The binder covered a largely helical surface of the target, a VRR-NUC domain-containing protein from Enterobacteriaceae. This surface brought together two stretches far apart in sequence, one near the N-terminus and the other at the C-terminus. The binder was a nanobody of 113 residues, numbered here sequentially along the chain rather than by an antibody scheme.

Target sequence: MEKNPDLIKRNHEHYEQVRVLDWMYRNMRYVYEHTHATPNGGLRGIRTAIKMVAEGQKKGYPDLSIDLACGGYHGMRIEMKHGRNRLTPEQLVWMTRLTEAGYYCFEARSAAEAIKAITEYVCLD

Starting binder sequence: EVQLVESGGGVVQPGGSLRLSCVASRIIYPYSAKAWYRQTPGNQRDWLATINGDGIPLYADSVKGRFTVSRDNAKNTVYLQMNSLRPEDTALYYCRDLGGNYWGQGTLVTVSS

Predicted starting complex, target first:
Amino acid sequence: MEKNPDLIKRNHEHYEQVRVLDWMYRNMRYVYEHTHATPNGGLRGIRTAIKMVAEGQKKGYPDLSIDLACGGYHGMRIEMKHGRNRLTPEQLVWMTRLTEAGYYCFEARSAAEAIKAITEYVCLD
Amino acid sequence: EVQLVESGGGVVQPGGSLRLSCVASRIIYPYSAKAWYRQTPGNQRDWLATINGDGIPLYADSVKGRFTVSRDNAKNTVYLQMNSLRPEDTALYYCRDLGGNYWGQGTLVTVSS
Repeated sequence: MEKNPDLIKRNHEHYEQVRVLDWMYRNMRYVYEHTHATPNGGLRGIRTAIKMVAEGQKKGYPDLSIDLACGGYHGMRIEMKHGRNRLTPEQLVWMTRLTEAGYYCFEARSAAEAIKAITEYVCLD
Repeated sequence: EVQLVESGGGVVQPGGSLRLSCVASRIIYPYSAKAWYRQTPGNQRDWLATINGDGIPLYADSVKGRFTVSRDNAKNTVYLQMNSLRPEDTALYYCRDLGGNYWGQGTLVTVSS
């Protein structure tokens, strides 16, 4: 587990995501109450993966969804990334679909970057 | 009940300064983020600045360097220090609480010679 670079990367992204959610809870409770995290599929290859697909889960959906319409957008969708990691093909497909559907899509490299983007988005009113 | 009350607006000459205050009622969580906006007739409200519970600010490019947002959590009050005021800063200025999405009634700032 600790020797798998992909799990280390996902653990870092997870901790940054928790920091974003905690910050929203403390600073912007209203925004927090309209934010949903995409269920973590980091247990792929476990027997529950078949159930997740049967229930309609799709690979690559953005990590955080803010369901508040601001600045003419229908909502905000945030992908949490570590370092210079690129979007996967599935993530790129989702970001493109959501952008074309009128969502503000943002790729965040840190909790601080995400917090700044969220603040700018919800302040568009 | 009024949850946010802005004050400190008035008439000032170009180049002048004003300090706005926003006093939040006791039902407003004192550590939630607060934001300042302004609105001119016929336009949407423009965001100016946000300050989080720790006092870390974020500014719109249009006011960076001229306006400073600060807070006193013990008084449940946020401030907007406005320097080097211009006629285009004339507007109704609003405070917003992002913890509960409350808005104040606004305070009028007029910058004219």

All structures and effects on binding described here were predicted by computation, and none was measured.

In the starting model, the binder's CDR loops lay along the first stretch, touching target W23, N27, M28 and Y30 and forming several backbone hydrogen bonds. On the second stretch, CDR2 rested against target K116 and T119, CDR3 reached V122, and the framework met C123 and D125. Each trial made one mutation in the best design so far and was judged against that design.

## Trial 1: S32G

S32G appeared, in the prediction, to impair binding. Binder S32, in CDR1, had only grazed target R26 and N27, yet with glycine no reliable complex was obtained. Such faint contacts did not explain the result. Glycine may have made the backbone too flexible beside binder A33, which hydrogen-bonded to target N27.

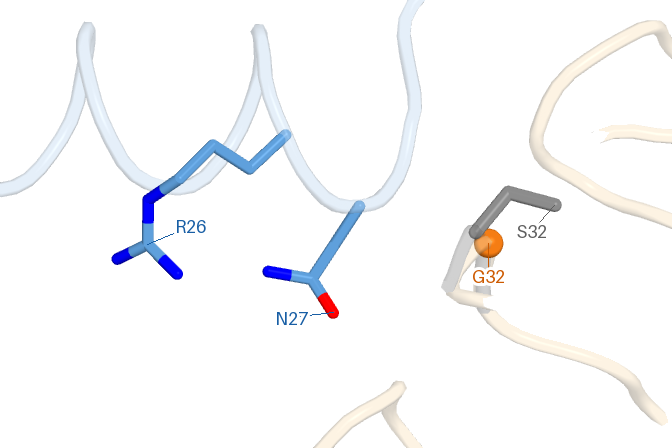
S32G beside target R26 and N27, with the old side chain in gray, the new residue in orange and target residues in blue. Here and below, any dashes link polar atoms that lie close in one sampled model; the discussion ignores those that don't recur across predictions.

## Trial 2: G99Y

With G99Y engineered into it, the binder was predicted to be a looser partner. Binder G99, in CDR3, had shared a backbone hydrogen bond with target Y30, whereas the tyrosine variant could not be placed with confidence. A large ring was perhaps hard to accommodate where the two main chains ran so close.

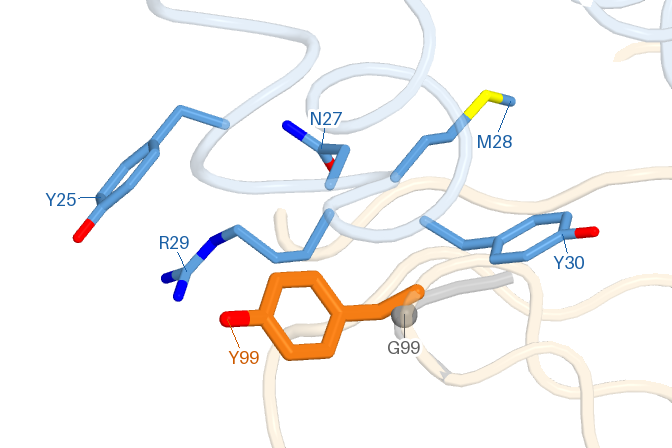
G99Y laid onto the earlier design's pose, with target Y25, N27, M28, R29 and Y30.

## Trial 3: N101G

What N101G did was reduce the computed binding. Binder N101, in CDR3, had rested against target Y30, and without its side chain the position of the binder became uncertain. The asparagine plausibly supplied a useful surface for the aromatic ring, although glycine could also have loosened the loop.

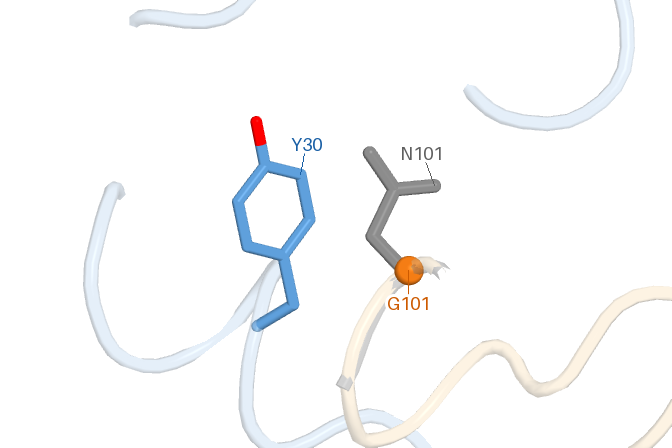
N101G laid onto the earlier design's pose, with target Y30.

## Trial 4: A35F

The A35F form of the binder was expected to grip the target less tightly. Binder A35, at the end of CDR1, had made only marginal contact with target C123, and the variant gave no dependable binding geometry. The space beside the alanine was probably too small for a phenyl ring. The starting design remained the best design so far.

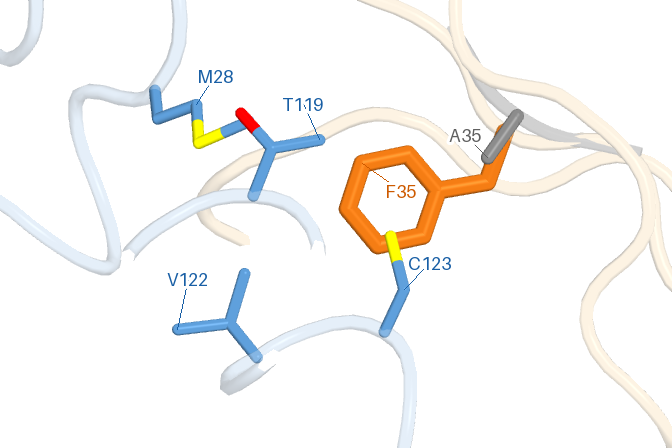
A35F laid onto the earlier design's pose, with target M28, T119, V122 and C123.

## Trial 5: A33T

A33T appeared to improve predicted binding and was carried forward. In CDR1, binder A33 had packed against target N27 and M28 while forming a backbone hydrogen bond with N27. Threonine kept that bond and the M28 contact but no longer packed against N27, and binder L98 gained contact with target V122. The small branched side chain may have fitted the methionine better and helped settle the neighbouring hydrophobic contacts.

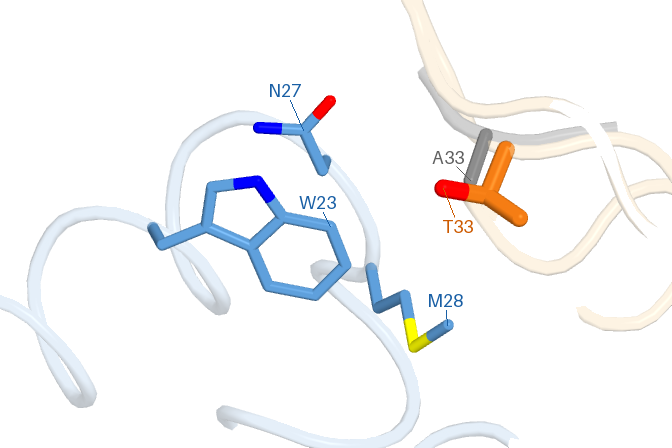
A33T with target W23, N27 and M28.

## Trial 6: N52R

Once N52R was introduced, the model made the binder a looser partner. Binder N52, in CDR2, had by now only light contact with target W23 and N27. Arginine lay against W23, but the backbone hydrogen bond from binder G53 to target N27 disappeared. The long side chain may have displaced the loop, costing more than the added packing returned.

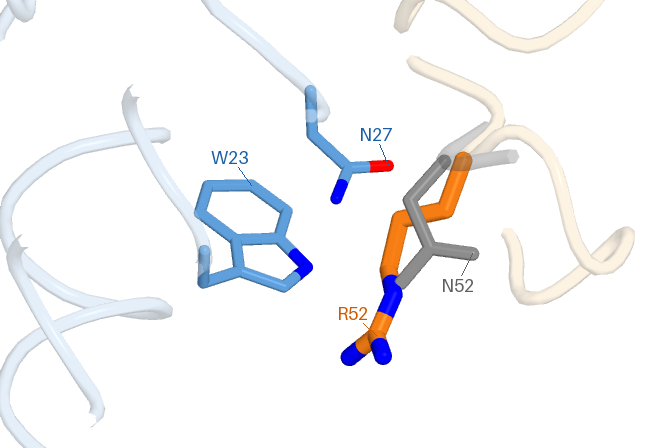
N52R with target W23 and N27.

## Trial 7: G100E

The effect of G100E was to boost computed binding, making A33T/G100E the best design so far. Both glycine and glutamate at this CDR3 position merely brushed target Y30, and the salt bridge between binder R45 and target D125 was lost. The contacts therefore did not account for the gain, which may have come from the loop's conformation or charge.

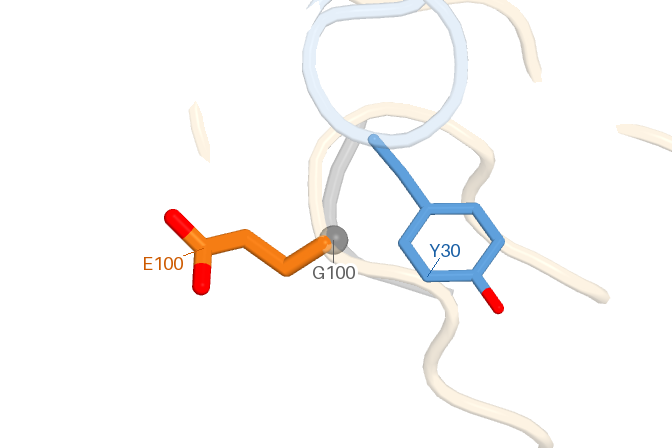
G100E with target Y30.

## Trial 8: E100M

The E100M form was predicted to hold the target less tightly. Methionine, like glutamate, hardly reached target Y30. Binder R45 recovered its salt bridge with target D125, while binder L58 lost a contact with target E120. A polar, charged residue may have suited this position better than a hydrophobic one with little to pack against, and glutamate was retained.

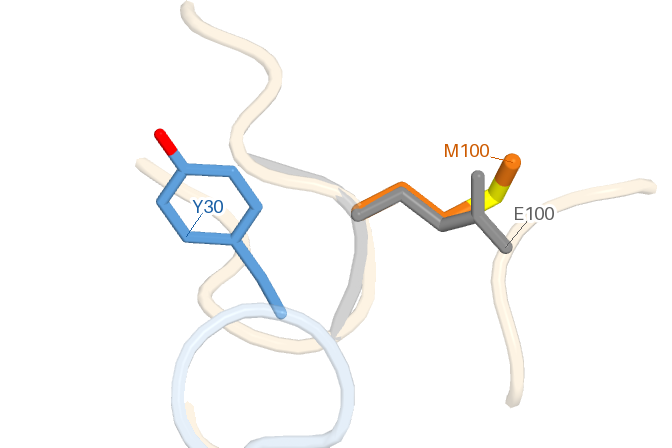
E100M with target Y30.

## Trial 9: G99F

G99F appeared to impair modelled binding severely. Phenylalanine preserved the glycine's backbone hydrogen bond with target Y30 and added packing against target R29, and the bridge from binder R45 to target D125 returned. These gains did not explain the outcome. Together with the tyrosine result, it suggested that an aromatic side chain strained this part of CDR3.

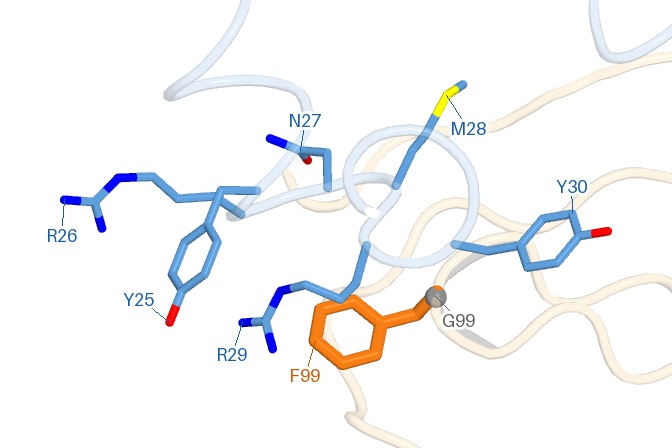
G99F with target Y25, R26, N27, M28, R29 and Y30.

## Trial 10: Y31G

With Y31G built in, the binder was expected to be an essentially unchanged partner. Binder Y31, in CDR1, had been only at the fringe of target R26 and N27, as was the glycine, so the ring seemed to contribute little. The bridge from binder R45 to target D125 reappeared without evident benefit. The mutation was not kept.

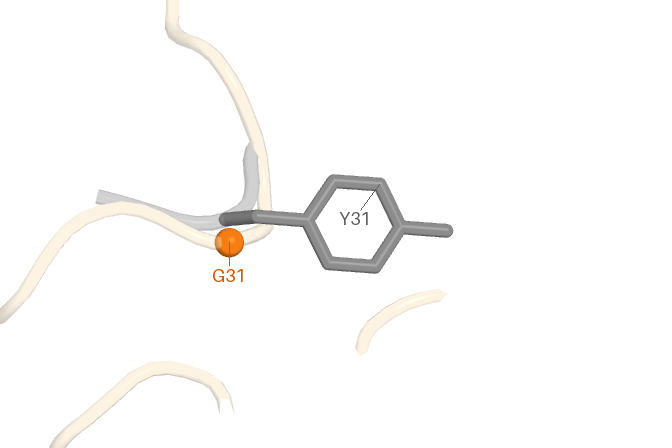
Y31G, with no target residue close enough to be drawn.

## Trial 11: L98V

What L98V did was sharply reduce predicted binding. In CDR3, binder L98 had packed against target M28 and, in this design, shared a backbone hydrogen bond with target Y30. Valine touched M28 and V122 but lacked that bond. Binder L58 also lost contact with target E120, although the R45 salt bridge returned. The shorter side chain, branched close to the backbone, may have shifted the main chain out of register with the target.

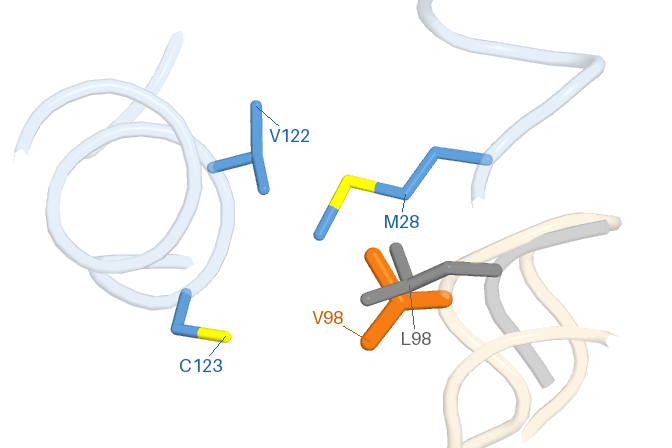
L98V with target M28, V122 and C123.

## Trial 12: N52D

The N52D form gripped the target more tightly in the prediction, and A33T/N52D/G100E became the best design so far. Where binder N52 had skimmed target W23 and N27, aspartate both packed against W23 and hydrogen-bonded to it. A carboxylate is a good acceptor for the indole NH and, unlike arginine, aspartate is about the size of asparagine. The R45 salt bridge returned too, but it had also done so in weaker variants, making the new hydrogen bond the likelier cause.

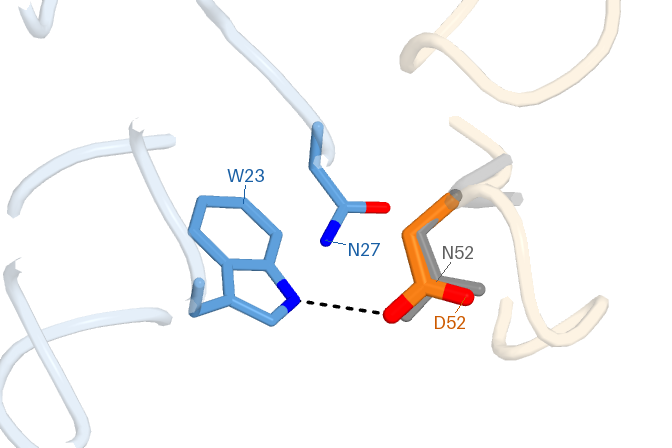
N52D with target W23 and N27.

## Trial 13: T33W

T33W appeared to impair computed binding greatly. Binder T33 had combined a backbone hydrogen bond to target N27 with packing on M28, whereas tryptophan left no credible arrangement of the complex. The site evidently had room for the step from alanine to threonine, but probably not for an indole.

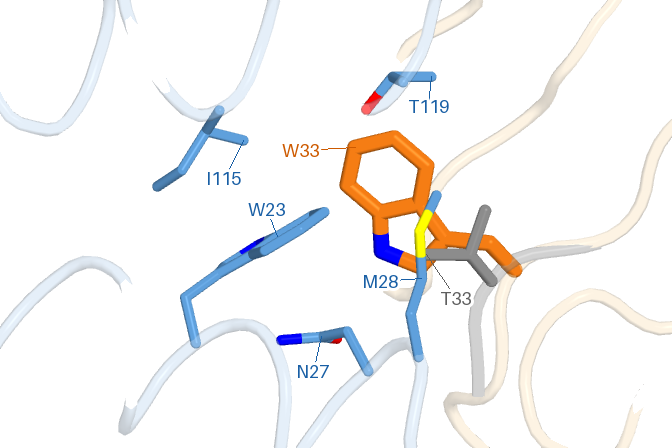
T33W with target W23, N27, M28, I115 and T119.

## Trial 14: G99Q

Engineering in G99Q made the binder a looser partner, according to the model. Glutamine retained the backbone hydrogen bond with target Y30, packed against target R29 and hydrogen-bonded to its backbone. Again, extra contacts did not translate into a gain. Since polar and aromatic replacements alike fared worse, the position may have needed glycine's small size or backbone freedom.

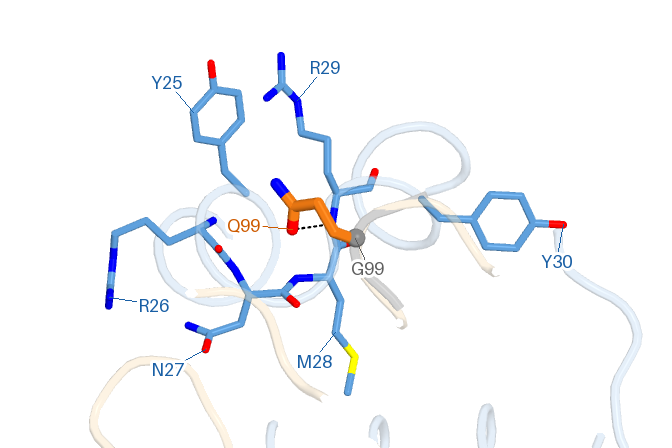
G99Q with target Y25, R26, N27, M28, R29 and Y30.

## Trial 15: S32L

The effect of S32L was a large reduction in expected binding. Leucine pressed against target N27, whereas binder S32 had only lightly met R26 and N27. A bulky hydrophobic group was plausibly a poor match for these polar residues. Because glycine had also fared worse, serine seemed to offer a useful combination of small size, polarity and backbone restraint.

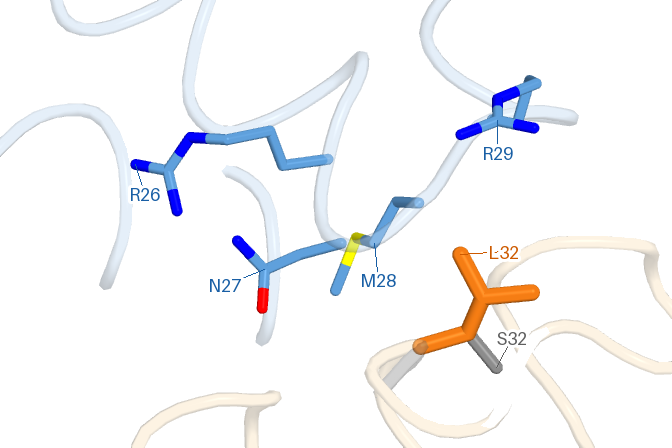
S32L with target R26, N27, M28 and R29.

## Trial 16: Y29D

The Y29D form was predicted to grip the target about as tightly as before. Binder Y29, in CDR1, had scarcely touched target R26, and aspartate did no more. Despite the opposite charges, no salt bridge formed, perhaps because the position was too peripheral. Tyrosine was retained.

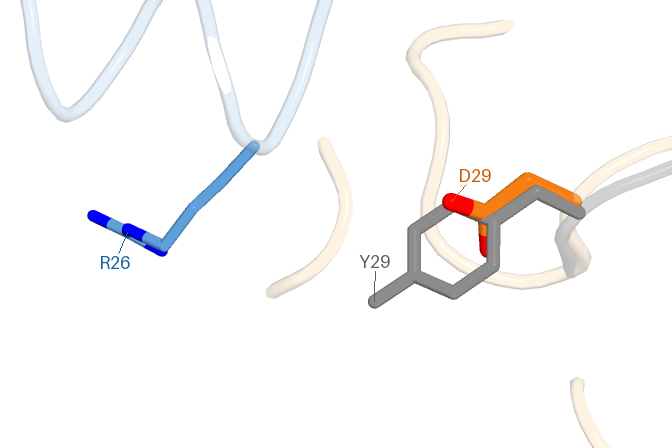
Y29D with target R26.

## The resulting design

The best design overall was A33T/N52D/G100E. Its predicted binding was far better than that of the starting design, and its interface was modelled with confidence.

Final binder sequence: EVQLVESGGGVVQPGGSLRLSCVASRIIYPYSTKAWYRQTPGNQRDWLATIDGDGIPLYADSVKGRFTVSRDNAKNTVYLQMNSLRPEDTALYYCRDLGENYWGQGTLVTVSS

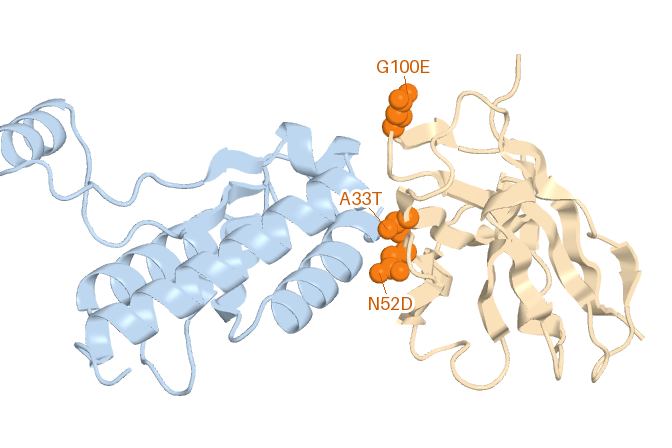
The whole final complex, with the target in pale blue, the binder in pale orange and the side chains that differ from the start as orange spheres.

Taken together, the predictions favored close backbone pairing with target N27 and Y30, made by binder T33, G53 and G99. Around these bonds they favored threonine at binder position 33 and leucine at 98 against target M28, a short acceptor such as aspartate at 52 for target W23, and asparagine at 101 against target Y30. Serine was preferred at 32, alanine at 35 and glycine at 99. Glutamate was preferred at 100, for reasons the contacts left unclear, while 29 and 31 tolerated the substitutions tried.

The C-terminal stretch of the target was held by binder residues that were never varied: Y37 and W47 on C123, T50 and L58 on T119, L58 also on K116, and R96 on the backbone of V122. The salt bridge from binder R45 to target D125 came and went without tracking the outcome. The predictions argued against bulky side chains at binder positions 32, 33, 35, 52 and 99, against glycine at 32 or 101, and against shortening L98 to valine, even where such changes added contacts.